# Side-chain recognition between a minibinder and a DUF4304 protein

A phenylalanine projecting from a loop marked the site on the target, a DUF4304 domain-containing protein from Flavobacteriaceae. A 74-residue minibinder cradled this ring between two helices and laid the first of them across the neighbouring surface. Every structure here was predicted, and every binding outcome was inferred from those models without measurement.

Target sequence: MQSKEFKKLVESNSQKLNLEKYKTAFYAESEDSIVFLILRRSGYSSKYYLRLKTEIKPFKNDLDKEEFVKHDIADILLSLDSESPEIFDLENSLTDSERSEKMENFFTTTVKEWINNMLSKKSISDKHNYENLFLLPYTKSKLGFK

Starting binder, the first incumbent: SEEKYVNALVLNGMNYVNHYSYLGGLFKDGKYIFTPELVKAAEDHIREYAKELKLSKESEEETLKRFREWVASQ

Co-folded model of the target and the binder:
């Protein structure tokens, strides 16, 4: 699958989750947080990262979406590609059909679940010790953790 | 396999220096500035989580190596 087709595949699946669009990024917002889904390309290969970036309310300042999307900065920063790395490596032997099917399943299960979890302070608090969710000292303090 | 922990901790260390620089207003000419003190704090944070996870010494050293290489490339 070529990069252009892959980006469209990610965009189509992001739209199926009813996410709002900001430039090339997709996001959802709740009373607790804003969550961005961002596709990044590796500087070294045709491998991609699917970043899930969460900023917990209240914000220090009004959120600058341009700055927030531009950099890998977040109260919580995840790379969801790590849960299905074969989908995001365009140099492997997956056919376009296999990649599309795996992507749809990944978005409707794993990606959807993570977005819903990050939209709720209660869900974040219940999962703070999950093996792939390492909280910064700043984020722990913001959530009231020790 | 400890590889998933190493990958997640490297990303966490990257977020540490970027986010702390953002919050502290540590940028100049459109770039975030990573002071030696901030980089050390991020490394200490990595070591604290490696200890909590009981990662092997090899995995902790790989995490710090990859984090330092990323910092150097910025």
């Amino acid at each position: 699958m070529q990069s252009k087709e892959f980006k469209k595949l990610v965009e189509s699946n992001s739209q199926k989750l009813n996410l709002e669009k900001y430039k090339t990024a997709f996001y959802a917002e709740s009373e607790d947080s804003i969550v961005f889904l961002i596709l990044r390309r590796s500087g070294y290969s045709s491998k991609y990262y699917l970043r899930l970036k969460t900023e917990i309310k209240p914000f220090k300042n009004d959120l600058d979406k341009e700055e927030f999307v531009k950099h890998d900065i977040a109260d919580i920063l995840l790379s969801l590609d790590s849960e299905s790395p074969e989908i995001f490596d365009l140099e492997n032997s997956l056919t376009d059909s296999e990649r599309s099917e795996k992507m749809e399943n990944f978005f409707t299960t794993t990606v959807k679940e993570w977005i819903n979890n990050m939209l709720s302070k209660k869900s974040i608090s219940d999962k703070h010790n999950y093996e792939n969710l390492f909280l910064l000292p700043y984020t722990k303090s913001k959530l009231g953790f020790k | 396999s400890e590889e998933k922990y190493v990958n997640a901790l490297v990303l966490n260390g990257m977020n540490y220096v970027n986010h702390y620089s953002y919050l502290g207003g540590l940028f100049k000419d459109g770039k975030y500035i990573f002071t030696p003190e901030l980089v050390k704090a991020a490394e200490d944070h990595i070591r604290e989580y490696a200890k909590e996870l009981k990662l092997s010494k090899e995995s902790e050293e790989e995490t710090l190596k990859r984090f330092r290489e990323w910092v150097a490339s910025q």

## 1. Lys54Gly

Lys54Gly was predicted to be helpful and was carried forward. Neither residue at this binder loop position made steady contact with the target, so contacts did not explain the gain. Glycine may have eased the turn after the second helix.

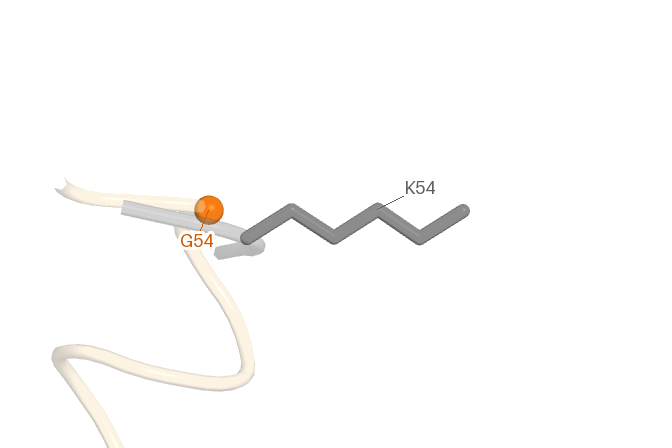
Lys54Gly, old side chain gray and new orange, with no target residue (blue in other close-ups) near enough to draw. Here and below, any dashes link polar atoms that lie close in one sampled model; the description keeps to bonds found in a majority of the models.

## 2. Asn18Tyr

With Asn18Tyr, predicted affinity was higher, and the variant became the incumbent. In the first helix, asparagine had rested only against target Ile73, whereas tyrosine also reached target His71 and Asp72. Binder Asn15 gained a hydrogen bond to that aspartate's backbone. The broad ring probably covered this target loop better.

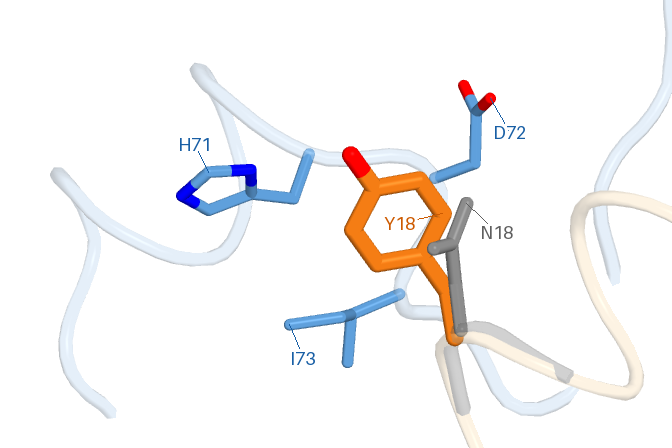
Asn18Tyr beside target His71, Asp72 and Ile73.

## 3. His19Lys

The His19Lys variant was expected to be a stronger binder and was kept. This first-helix histidine had hydrogen-bonded to target Asp75 and the backbone of target Ala74. Lysine instead formed salt bridges with target Glu55 and Asp75 while lying against target Ala74, Leu136 and Tyr138. A positive charge beside the paired carboxylates apparently outweighed contacts lost elsewhere.

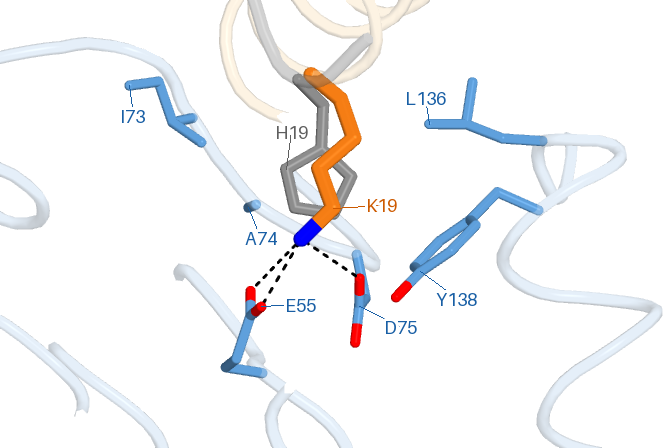
His19Lys among target Glu55, Ala74, Asp75, Leu136 and Tyr138.

## 4. Tyr22Thr

Tyr22Thr was predicted to be harmful, and the incumbent stood. Late in the first helix, tyrosine had leaned on target Ile73, which threonine only grazed. Binder Tyr18 also lost target His71 and Asp72, suggesting that the neighbouring rings supported each other.

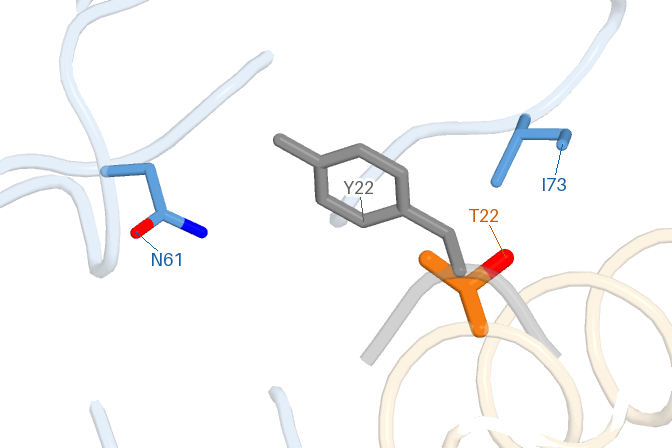
Tyr22Thr near target Asn61 and Ile73.

## 5. Leu23Pro

Predicted affinity was much lower with Leu23Pro, which was discarded. Leucine had touched target Tyr138, and its backbone had hydrogen-bonded to target Lys60. Proline merely brushed that lysine, and binder Tyr22 came away from target Ile73. Lacking an amide hydrogen, proline may have distorted the end of the first helix.

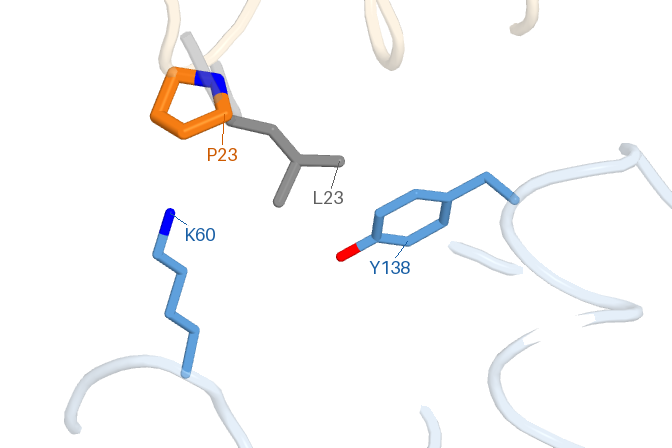
Leu23Pro with target Lys60 and Tyr138.

## 6. Lys19Phe/Tyr49Val

Lys19Phe/Tyr49Val was expected to give a much weaker binder and was dropped. Phenylalanine kept the lysine's nonpolar contacts but forfeited its salt bridges. In the second helix, valine still met target Phe134 but lacked tyrosine's hydrogen bonds to target Lys140 and the target Leu135 backbone. Either polar loss could have contributed.

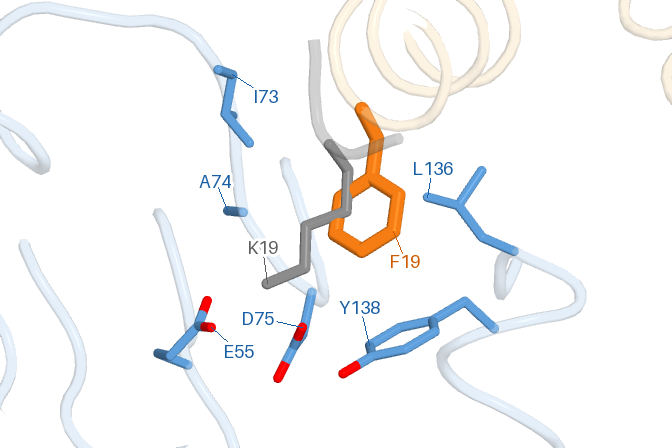
Lys19Phe among target Glu55, Ile73, Asp75, Leu136 and Tyr138.

## 7. Leu11Ile/Tyr16Leu

Leu11Ile/Tyr16Leu was predicted to be harmless but did not displace the incumbent. Both positions lay in the first helix. Isoleucine preserved contact with target Leu77, Leu78 and Ser79, while the new leucine held target Leu136 and released target Pro137. Similar hydrophobic coverage seemed to suffice.

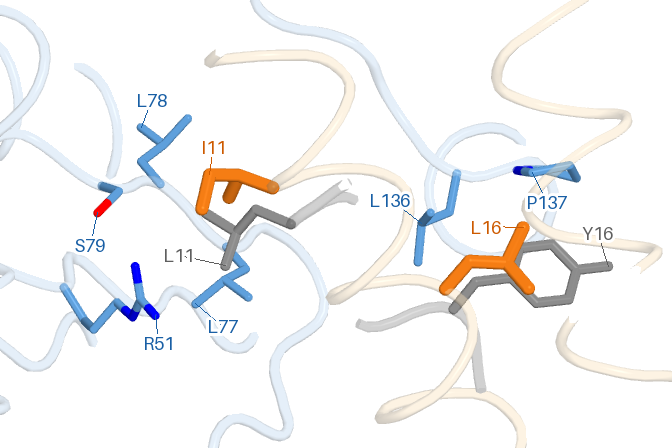
Leu11Ile/Tyr16Leu with target Leu77, Leu78, Ser79, Leu136 and Pro137.

## 8. Leu11Trp

With Leu11Trp, predicted affinity was lower, so leucine stayed. Tryptophan retained target Ser79 but exchanged target Leu77 and Leu78 for the target's Tyr49 and Arg51. The bulky indole probably fitted this strand surface less well than leucine or isoleucine.

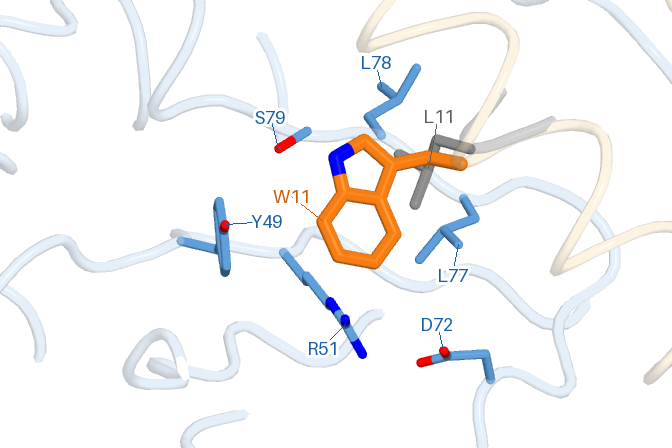
Leu11Trp near target Tyr49, Arg51, Leu77, Leu78 and Ser79.

## 9. Leu23Ile/Tyr49Phe

The Leu23Ile/Tyr49Phe variant was expected to be a weaker binder and was set aside. Isoleucine touched target Lys60 and Tyr138 without leucine's backbone hydrogen bond. Phenylalanine stayed against target Phe134 but had no hydroxyl for target Leu135 or Lys140. Leucine's hydrogen bond had also vanished without cost in trial 7, making the hydroxyl a plausible cause, although neither mutation was isolated.

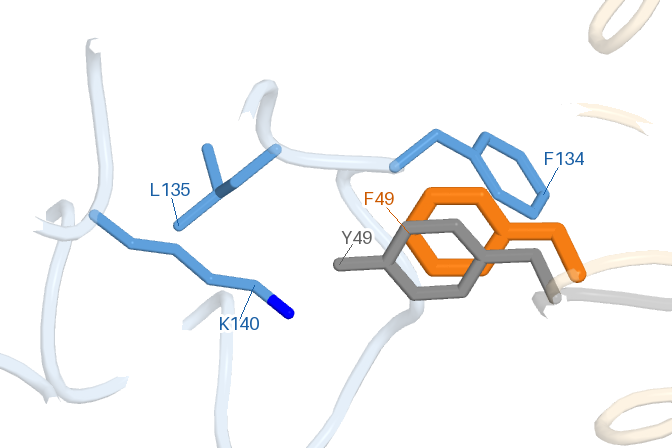
Tyr49Phe beside target Phe134, Leu135 and Lys140.

## 10. Tyr16Ile/Tyr32Phe

Tyr16Ile/Tyr32Phe was predicted to be very harmful and was not kept. Isoleucine lost target Pro137, as the tolerated leucine had. In the binder loop, phenylalanine remained on target His71 and Ile73 but gave up the hydrogen bond to target Glu67. That bond may have mattered, though a β-branched isoleucine could also have unsettled the helix.

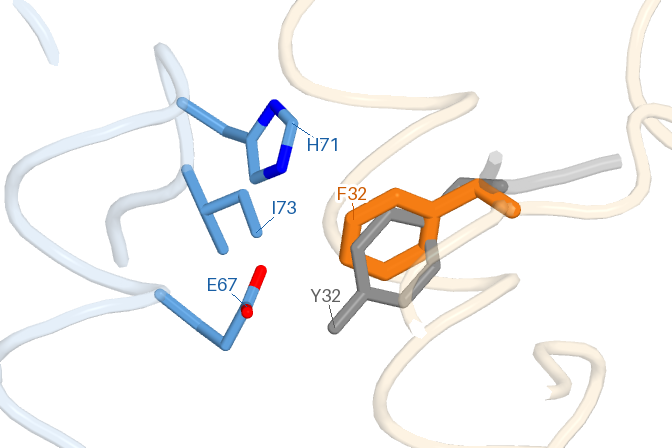
Tyr32Phe with target Glu67, His71 and Ile73.

## 11. Tyr5Leu

Tyr5Leu left predicted affinity about the same, and the incumbent remained. Near the start of the first helix, tyrosine had only skimmed target Asn132, and leucine made similarly faint contact with target Asn132 and Phe134. The position appeared peripheral.

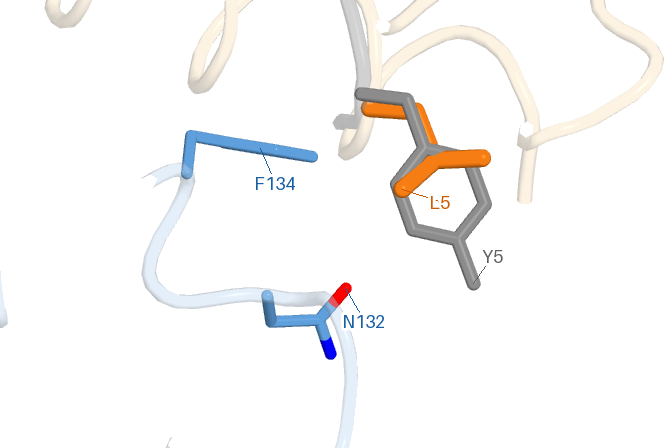
Tyr5Leu near target Asn132 and Phe134.

## 12. Asn12Met/Lys19His

With Asn12Met/Lys19His, predicted affinity was far lower, and both mutations were discarded. In the first helix, methionine lay against target Phe134 and Leu136 but lost asparagine's hydrogen bond to the target Phe134 backbone. Histidine replaced the salt bridges with a hydrogen bond to target Asp75. Reversing trial 3 probably explained part of the decline, leaving methionine's share unknown.

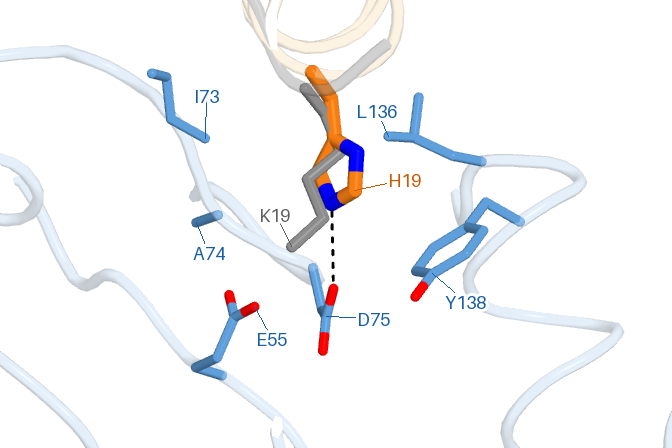
Lys19His among target Glu55, Ala74, Asp75, Leu136 and Tyr138.

## 13. Phe27Tyr/Tyr32Thr

The Phe27Tyr/Tyr32Thr variant was expected to be a far weaker binder and went no further. In the binder loop, Tyr27 hydrogen-bonded to target His71, where phenylalanine had had no lasting partner. Thr32, however, lost the tyrosine's hold on target Glu67, His71 and Ile73. The new bond apparently could not compensate.

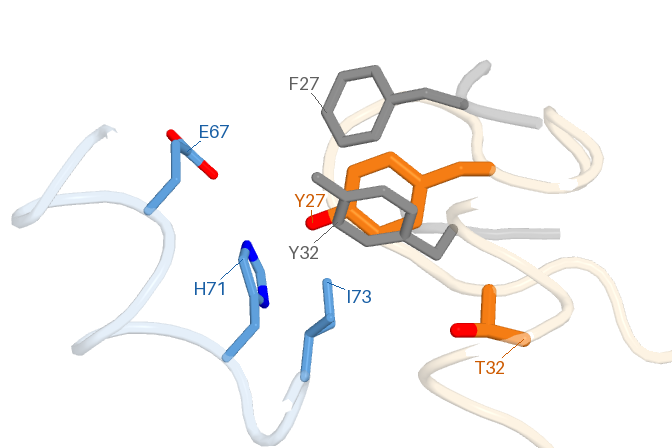
Phe27Tyr/Tyr32Thr beside target Glu67, His71 and Ile73.

## 14. Asn15Val

Asn15Val was predicted to be harmless, without enough benefit to be adopted. This first-helix asparagine had hydrogen-bonded to the target Ala74 backbone and touched target Leu77. Valine nestled against both, and binder Tyr22 gained a hydrogen bond to target Asn61, perhaps balancing the loss.

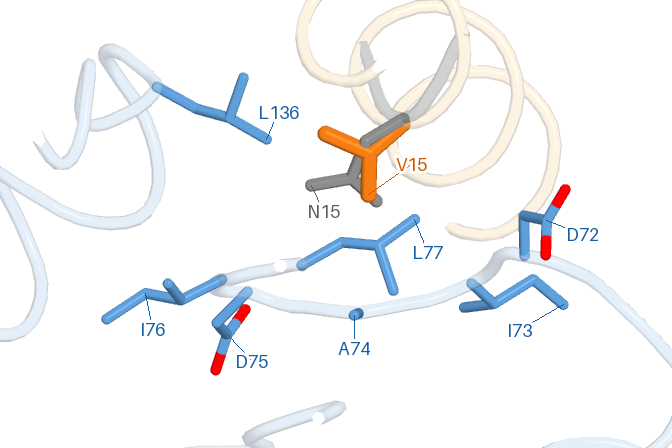
Asn15Val near target Ile73, Ala74, Leu77 and Leu136.

## 15. Met14Lys/Phe27Lys

Predicted affinity was higher with Met14Lys/Phe27Lys, which became the incumbent. In the first helix, Lys14 scarcely reached target Asp72, like methionine before it. In the loop, Lys27 gave a previously unengaged position a salt bridge to target Glu67. That bridge was the likelier cause, though the mutations were not separated. Binder Leu11 meanwhile traded target Leu78 and Ser79 for target Arg51, and binder Tyr49 lost its bond to target Lys140.

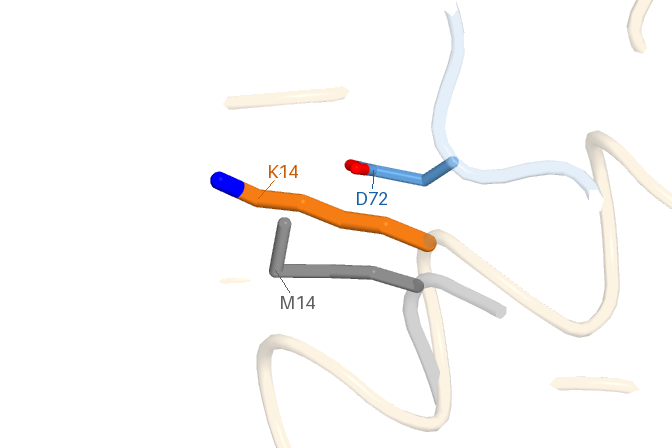
Met14Lys beside target Asp72.

## 16. Leu11His/Tyr16Arg

Leu11His/Tyr16Arg was predicted to be very harmful, and the incumbent held. Leucine had rested on target Arg51 and Leu77, and tyrosine on target Leu136 and Pro137. The variant could not be placed reliably, so its contacts were unknown. Polar side chains may have suited these largely nonpolar contacts poorly.

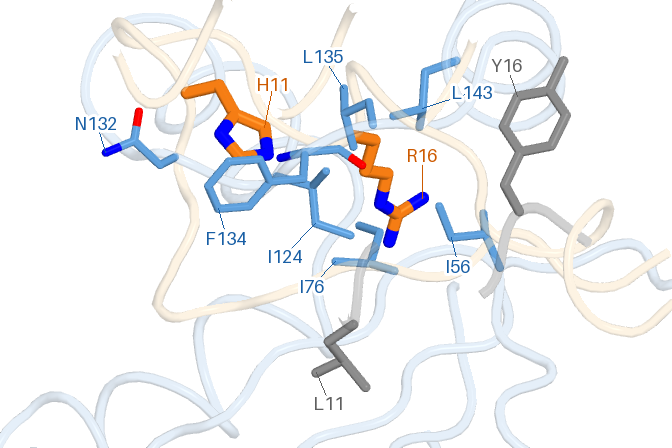
Leu11His/Tyr16Arg laid onto the earlier design's pose, with target residues including Ile76, Asn132, Phe134 and Leu135.

## The resulting design

The best design carried Met14Lys/Asn18Tyr/His19Lys/Phe27Lys/Lys54Gly. Its interface was modelled with confidence, and its predicted affinity was far higher than that of the starting binder.

Final sequence: SEEKYVNALVLNGKNYVYKYSYLGGLKKDGKYIFTPELVKAAEDHIREYAKELGLSKESEEETLKRFREWVASQ

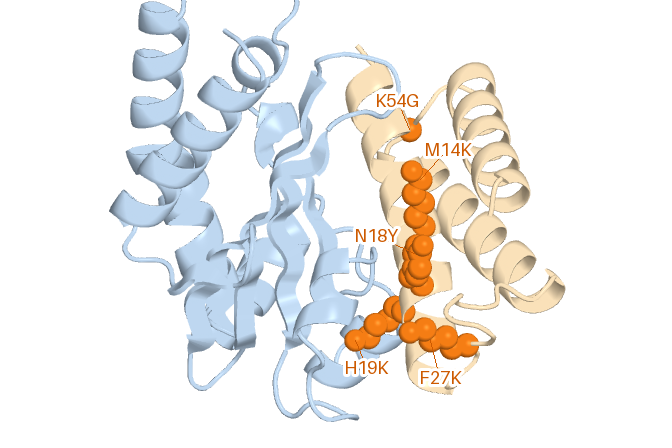
The final complex, target pale blue and binder pale orange, with side chains that differ from the start as orange spheres.

## What the target wanted

The predictions favored positive charge facing the target's acids: binder Lys19 between target Glu55 and Asp75, and probably binder Lys27 beside target Glu67. They also favored tyrosines at binder positions 18, 22 and 32 around target Ile73, and glycine in the binder loop at 54.

Target Phe134 was enclosed by binder Ala8, Leu9, Asn12, Tyr49 and Leu53, with the asparagine and tyrosine hydrogen-bonding to the target backbone. Those bonds, like that of binder Tyr32, appeared worth preserving, though the evidence came from paired mutations. Binder position 11 suited a medium aliphatic residue, 16 accepted tyrosine or leucine, and 5 and 15 tolerated the nonpolar replacements tried.

On the binder, the predictions argued against proline at 23, a short side chain at 22 and tryptophan at 11. They also disfavored polar replacements at 11 and 16 together, and combinations that removed the charge at 19 or the tyrosine at 32 or 49.